# Mutating an antibody Fv against a Pedobacter DUF2147 domain-containing protein

Target sequence: MKAFVICFIILTTSTYSAFSQKEDAILGKWISSRETEKIEIYKKDNKFFGKLIWLKDSVDNDQKPLKDIHNPDGSLKGRSLIGIDILKNLSYGRRNIWRGGTSYDTKSGRSYNCQVALPDSSSLNVRKFFGLAIMGRTENWKRLSD

Starting Fv, with the heavy chain (HC) and light chain (LC) each numbered sequentially: VH: QVQLQESGPGLVKPSETLSLTCTVSGGSISSGNYLWGWIRQPPGKGLEWIGSIYRTGTTFYNPSLKSRVTISVDTSKNQFSLKMNSMTAADTAVYYCARQNIFTILGPDSEPTLAFDYWGQGTLVTVSS VL: QSALTQPPSVSGAPGQRVAISCTGSSANNLALEYVHWYQQLPRTAPKLLIYGDSNRPSGVPDRFSGSQSGTSASLVITGLQPEDEADYFCQSYSLFTNTSVFGTGTKVTVL

Predicted starting complex, target first:
Amino acid sequence: MKAFVICFIILTTSTYSAFSQKEDAILGKWISSRETEKIEIYKKDNKFFGKLIWLKDSVDNDQKPLKDIHNPDGSLKGRSLIGIDILKNLSYGRRNIWRGGTSYDTKSGRSYNCQVALPDSSSLNVRKFFGLAIMGRTENWKRLSD
Amino acid sequence: QVQLQESGPGLVKPSETLSLTCTVSGGSISSGNYLWGWIRQPPGKGLEWIGSIYRTGTTFYNPSLKSRVTISVDTSKNQFSLKMNSMTAADTAVYYCARQNIFTILGPDSEPTLAFDYWGQGTLVTVSS
Amino acid sequence: QSALTQPPSVSGAPGQRVAISCTGSSANNLALEYVHWYQQLPRTAPKLLIYGDSNRPSGVPDRFSGSQSGTSASLVITGLQPEDEADYFCQSYSLFTNTSVFGTGTKVTVL
């Protein structure tokens, strides 16, 4: 009986197809306009979350991973910053806007109301506000390839 | 009934600073959640938003004009003002002050939008030597 | 900074229907923003006609209507009357940039 040698080259490329639903358009990886943070936006229970996946300055003065030391919940202060959700509970409305969520600022330990818009496929506007939305601030994030 | 009236010089020399004041009557700048805006219209042309101010002094500016515009508010006089530096002939226009109302659009979006619901009569400012 | 694009002029006979389009630029995505409309009669200040795409302030006749679809907004005047002869401007507001942008304006002529 002949032995067939099948050489399988398994090309494991994670290619993401174009999103089929409007609400899923914000999924993926994004970098802040100052290029100091990267997040991954993911979907859970029909809500959208942004997980902190990278920091430009990822260690403290002792070369240890940055911790969530400013968190108002003392039981959370010991957790690593990498891996926490900084965007939470965003819901798709219409007009490529996700609303009703919160944004956690790791430097102040404060949480803000949050709205997110996708003006085009590669730009993400993240608006943080307390009280009146018109008094908030908007930061533009850029989509990371792949 | 809220009324707005512009006042200031109608003629400004090139490179000088325009200074306009809007006096509000029939309502108070210090109450409610309104912004107070300046809009201009060159003769025979369209409208251009210059900027707006909230009663606390927080300002919002047209990015293309921001470097030379200052808007201020004096709630004790029920007035707000425009200063625009480095005037040129291209700045010749009718200048309006207006109240910028915060509308909440009900529905799935339920978010605010801003539109100008009361306007002054406008004042022509000519930039000429 | 880019104005919203409107046709320079439209015309109609009394009783007819006219429509005015308003389209965004690369800097002003109307798919994300509410659109407002103003009427400016000759030698007068603008007057708010429509807000939030389609809402009429008190005192505005129901022959004025607004709509928004995709990247474009529209003002429709039915039953055109001589007093409707005026300039009409659209305006968008962006919460994300806190900016207001006006359209180029449309002159409506009643024939």

All structures and outcomes below are model-based predictions, and none has been tested experimentally.

## Design 1: HC P112D

The HC P112D variant was predicted to bind about as strongly as the starting Fv, which remained the current lead. HC P112, in CDR-H3, only grazed target A133, and the aspartate made no lasting contact. With so little contact at stake, there was presumably little to lose.

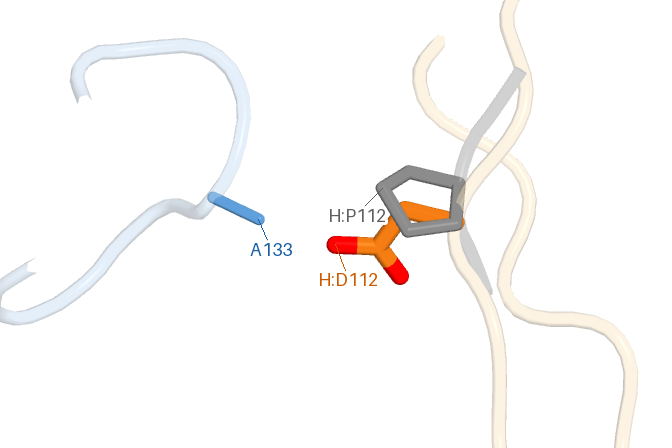
HC P112D near target A133, with the old side chain gray, the new one orange and target residues blue, as in every close-up. Here and below, any dashes link polar atoms that lie close in one sampled model; the discussion ignores those that don't recur across predictions.

## Design 2: HC F60I

Here HC F60I sharply lowered predicted binding. HC F60, in CDR-H2, had lightly touched I134 and M135 on a target helix, and the variant could not be docked reliably. Those light contacts do not explain so large a loss, although the shorter, β-branched isoleucine may have fitted poorly among its neighbors.

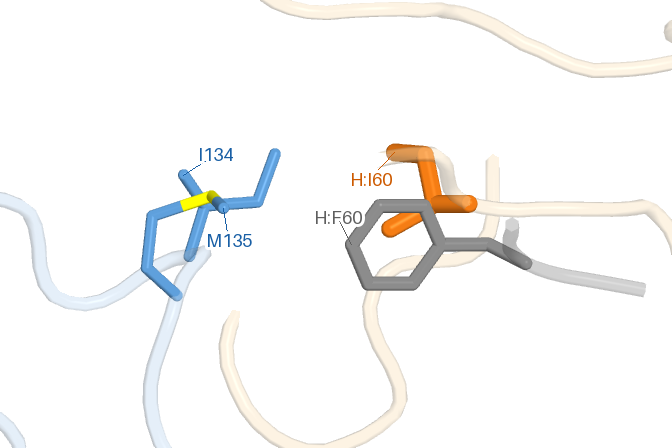
HC F60I with target I134 and M135.

## Design 3: LC L30P + F96A

In terms of predicted binding, LC L30P + F96A made the Fv inferior to the current lead, and no dependable complex emerged. LC L30, in CDR-L1, had merely brushed target R95. LC F96, in CDR-L3, had nestled against target I97, Q115, V116, A117, N125, R127 and T138, with a backbone hydrogen bond to T138. Alanine cannot fill that space, which probably mattered, but proline may also have distorted CDR-L1.

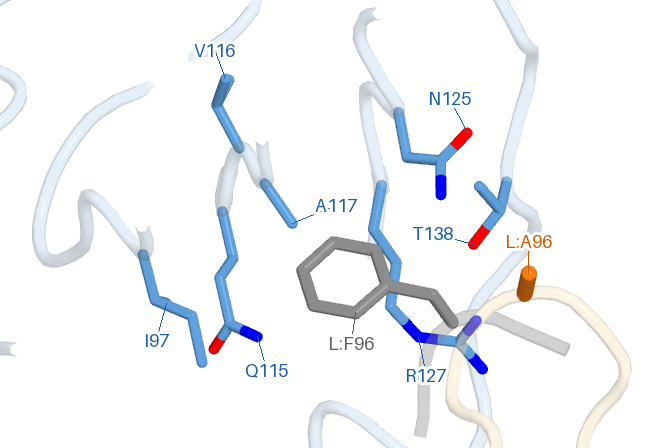
LC F96A with target I97, Q115, V116, A117, N125, R127 and T138.

## Design 4: LC L32F + N98S

Relative to the current lead, LC L32F + N98S made the modelled interaction neither stronger nor weaker. In CDR-L1, LC L32 had rested on target N96 and P119, whereas phenylalanine lay against R95 and N96. In CDR-L3, serine kept the hydrogen bond from LC N98 to target R127 but lost the one to the I134 backbone. HC L114 and LC Y93 gained packing on I134, so gains and losses may have balanced. The pair was not retained.

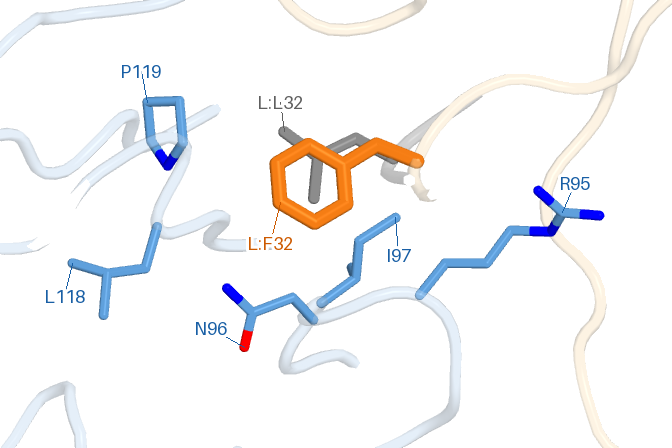
LC L32F with target R95, N96, I97, L118 and P119.

## Design 5: LC L32M + Y34E

The LC L32M + Y34E variant looked, in the predictions, about as good a binder as the current lead, which stayed in place. Methionine kept the contact with target P119 but not N96. Glutamate, also in CDR-L1, lay against target R95 as the tyrosine had and added a salt bridge to R94, while HC F60 settled onto I134. An acid suits these arginines, but an exposed salt bridge competes with water and may contribute little.

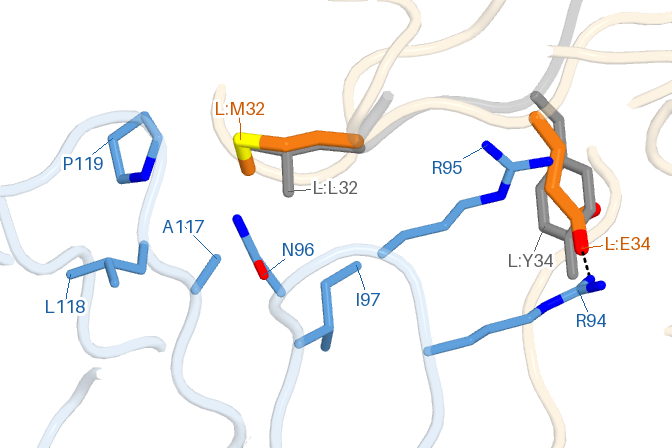
LC L32M + Y34E with target R94, R95, N96, I97, A117, L118 and P119.

## Design 6: LC E33S + N98S

The LC E33S + N98S variant was predicted to bind more strongly and became the current lead. LC position 33, in CDR-L1, hydrogen-bonded to target R95 through its backbone, so serine served as glutamate had. LC S98 again kept the bond to R127 and gave up the one to I134. No new contact accounted for the gain. N98S had brought no benefit alongside L32F, which hinted at a role for E33S, but neither serine was tried alone.

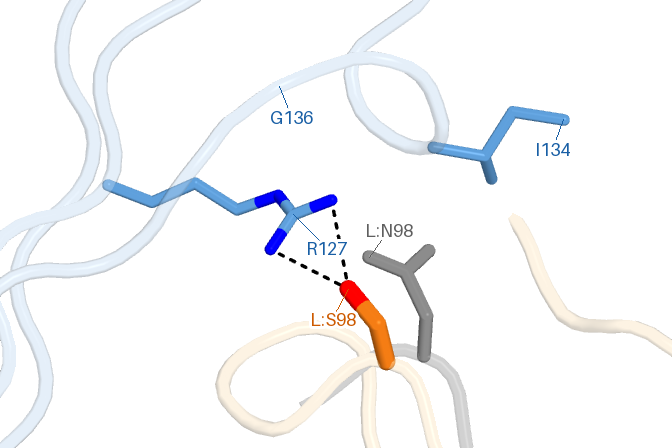
LC N98S with target R127, I134 and G136.

## Design 7: HC N33G + F60W

Here HC N33G + F60W kept predicted binding steady, and the current lead was unchanged. Glycine removed a faint CDR-H1 contact with target L132. HC F60 had been lying against target M135, and the larger tryptophan covered I134 as well. The position evidently had room for a bulky side chain, though any benefit could have been masked by the glycine.

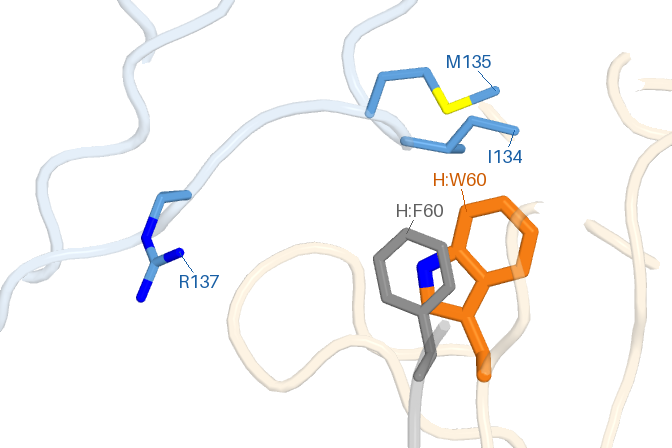
HC F60W with target I134, M135 and R137.

## Design 8: LC Y93K

In terms of predicted binding, LC Y93K made the Fv far inferior to the current lead. LC Y93, in CDR-L3, had sat at the edge of target I134, and the lysine variant found no convincing binding mode. A charged, flexible side chain is a poor partner for isoleucine. The ring may also have supported the loop carrying LC L95 and F96.

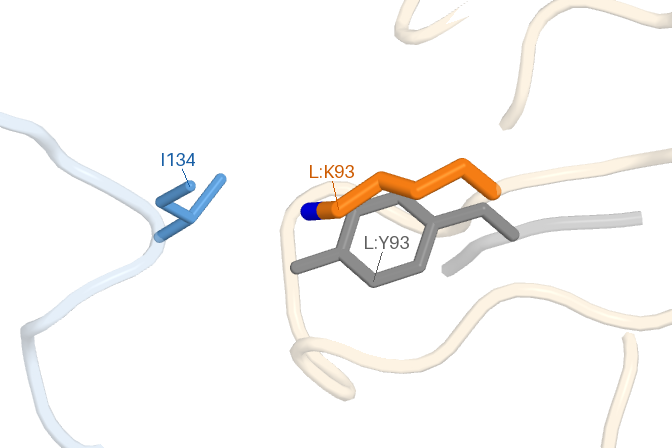
LC Y93K with target I134.

## Design 9: HC F60Y + LC L95E

Relative to the current lead, HC F60Y + LC L95E made the modelled interaction much weaker, leaving the Fv's placement uncertain. HC F60 had contacted target M135. LC L95 had been wedged against target R127, A133 and I134, its backbone hydrogen-bonded to R127. Despite the nearby arginine, glutamate would probably have been costly to bury beside these nonpolar residues. It was the likelier cause, since tyrosine resembles phenylalanine, but the mutations were not separated.

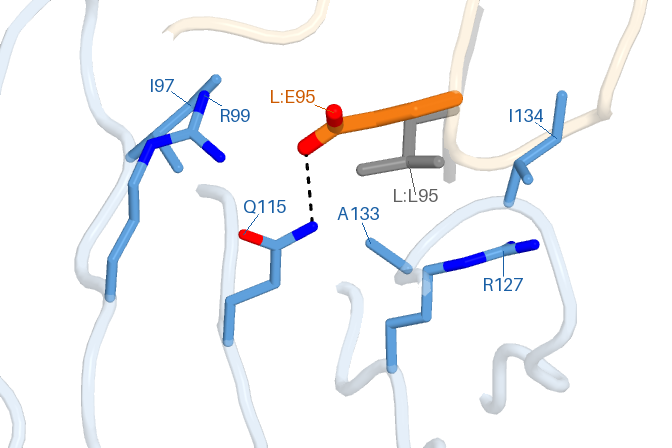
LC L95E with target I97, R99, Q115, R127, A133 and I134.

## Design 10: HC Y34S + F60R

The HC Y34S + F60R variant looked like a better binder in the predictions and became the current lead. HC position 34, in CDR-H1, had no persistent target contact with either residue. Arginine at HC 60 traded packing on target M135 for hydrogen bonds to the backbone of I134 and G136.

A long hydrogen-bond donor suits exposed backbone carbonyls. These bonds may have outweighed both the nearby positive charge of target R127 and the loss of packing between HC E111 and target R99. An indirect contribution from Y34S could not be excluded.

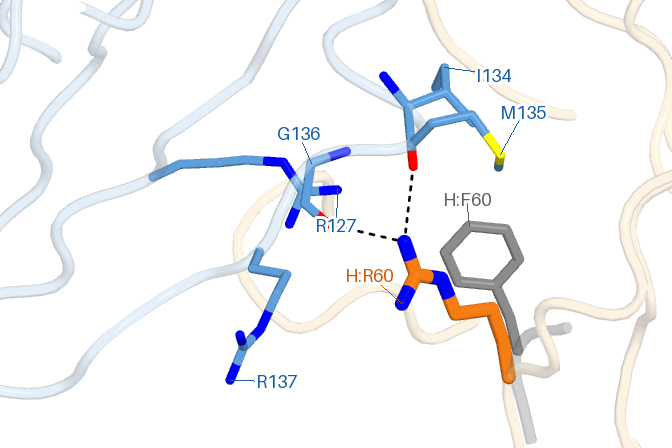
HC F60R with target R127, I134, M135, G136 and R137.

## Design 11: HC Y54W + LC Y93W

The HC Y54W + LC Y93W variant was predicted to bind as strongly as the current lead and was not carried forward. Each tryptophan took over its tyrosine's role, HC 54 in CDR-H2 against target M135 and LC 93 against I134. HC N33 lost its packing on L132. Both sites appeared to accept a larger ring, but the extra bulk reached no new partner.

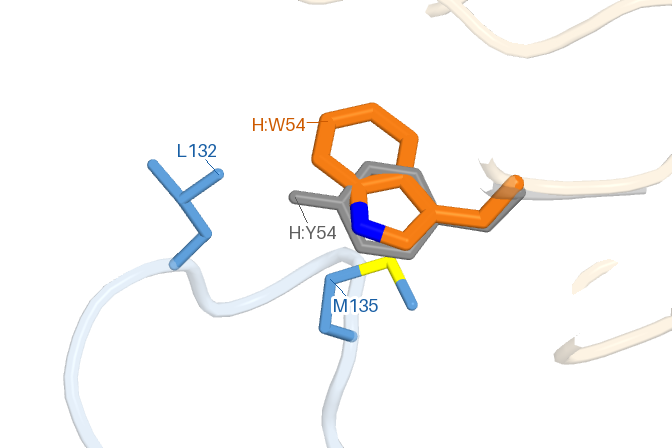
HC Y54W with target L132 and M135.

## Design 12: LC A31E

Here LC A31E left predicted binding about level, so the current lead stood. LC A31, in CDR-L1, had only skimmed target R95. The glutamate hydrogen-bonded to R95 through its backbone but formed no salt bridge. HC E111 regained packing on target R99 and LC L32 reached A117, yet these additions brought no clear advantage.

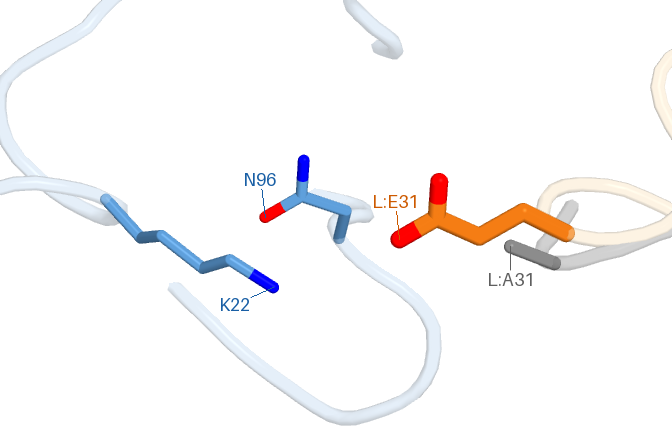
LC A31E with target K22 and N96.

## Design 13: HC E111S + LC F96M

In terms of predicted binding, HC E111S + LC F96M made the Fv inferior to the current lead. In CDR-H3, serine reduced a salt bridge with target R99 to a hydrogen bond. Methionine at LC 96 kept most of the phenylalanine's contacts and the backbone bond to T138, but no longer packed against I97 or T138. Weaker charge pairing, a less completely filled pocket, or both could have explained the decline.

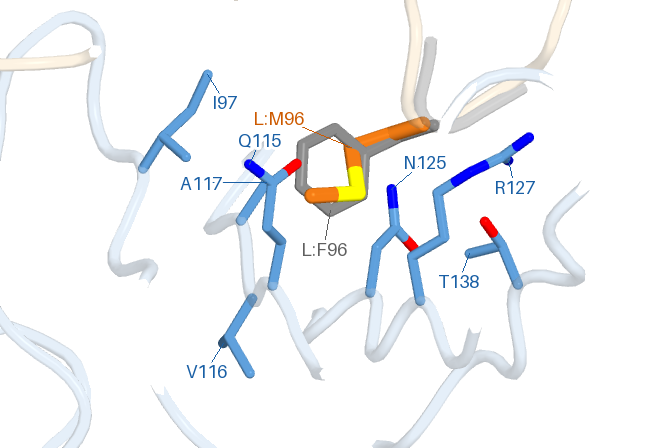
LC F96M with target I97, Q115, V116, A117, N125, R127 and T138.

## Design 14: LC Y93A

Relative to the current lead, LC Y93A made the modelled interaction weaker. The tyrosine had packed against target I134, which alanine could not reach. HC R60 shifted away from target R127 and G136 toward M135, and HC I102 replaced HC N33 against L132. Together with the lysine and tryptophan variants, this suggested that an aromatic ring at LC 93 helped to organize the contacts around the target helix.

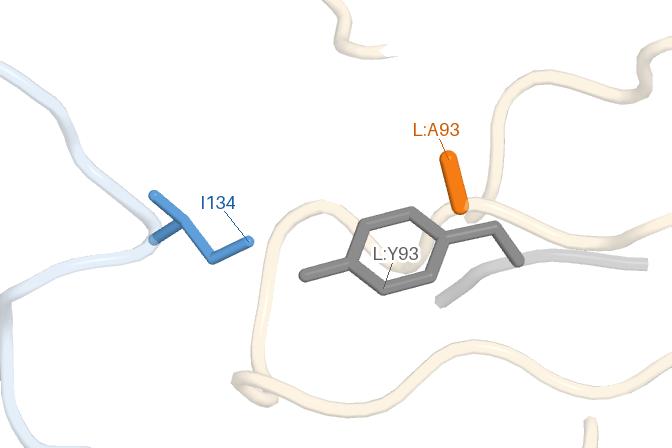
LC Y93A with target I134.

## Design 15: HC P112D

The HC P112D variant looked like a better binder in the predictions and became the current lead. In this background the proline lay against target I134, and aspartate kept that contact. Neighboring HC E111 recovered its packing on target R99, while LC L32 left P119.

Replacing proline may have let CDR-H3 settle against the target's arginines, although the aspartate itself formed no salt bridge. The same mutation had been neutral in Design 1, so its value apparently depended on the mutations acquired since.

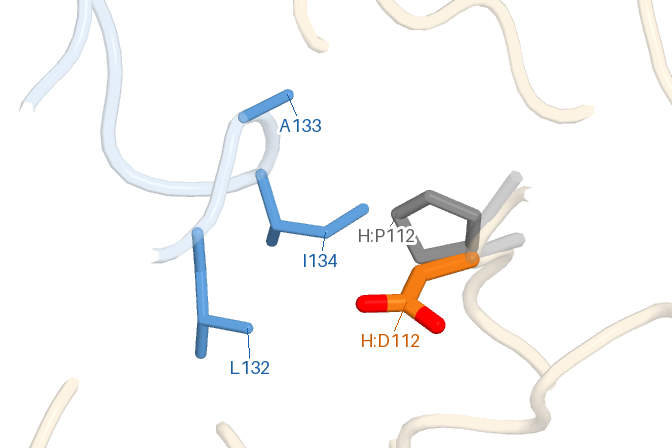
HC P112D with target L132, A133 and I134.

## The final design

Design 15 was the best overall, carrying HC Y34S + F60R + P112D and LC E33S + N98S. It was predicted to bind far better than the starting Fv, with a confidently modelled interface.

Final sequence: VH: QVQLQESGPGLVKPSETLSLTCTVSGGSISSGNSLWGWIRQPPGKGLEWIGSIYRTGTTRYNPSLKSRVTISVDTSKNQFSLKMNSMTAADTAVYYCARQNIFTILGPDSEDTLAFDYWGQGTLVTVSS VL: QSALTQPPSVSGAPGQRVAISCTGSSANNLALSYVHWYQQLPRTAPKLLIYGDSNRPSGVPDRFSGSQSGTSASLVITGLQPEDEADYFCQSYSLFTSTSVFGTGTKVTVL

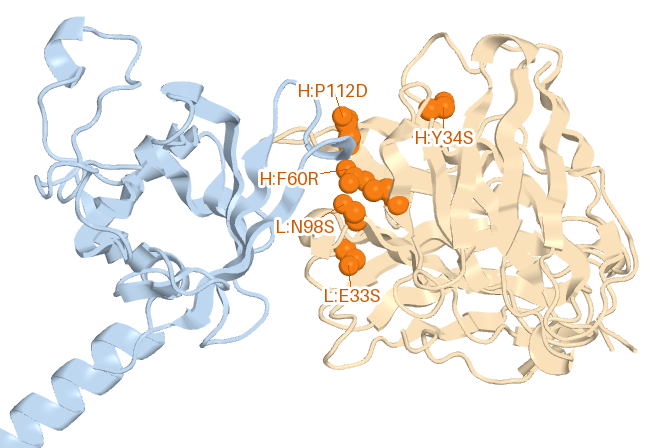
The final complex, with the target pale blue, the Fv pale orange and side chains that differ from the start as orange spheres.

## What the predictions favored against this target

The predictions favored a large hydrophobic side chain at LC 96, with phenylalanine filling the site formed by target I97, Q115–A117, N125 and R127. They also favored nonpolar cover for the A133–M135 helix, supplied by LC L95, HC L114 and aromatic rings at LC 93 and HC 54.

Polar contacts surrounded this core. Acidic HC D109 and E111 faced target R99, with E111 also pairing with R94 and R95 in the final complex. HC R60 donated hydrogen bonds to the backbone of I134 and G136, and a small serine at LC 98 sufficed to bond with R127.

The clearest substitutions to avoid were lysine or alanine at LC 93 and isoleucine at HC 60. Charging LC 95, replacing the ring at LC 96 and removing the acid at HC 111 also looked unfavorable, though each was tried only with another mutation. Larger rings and additional acids in CDR-L1 offered no predicted gain.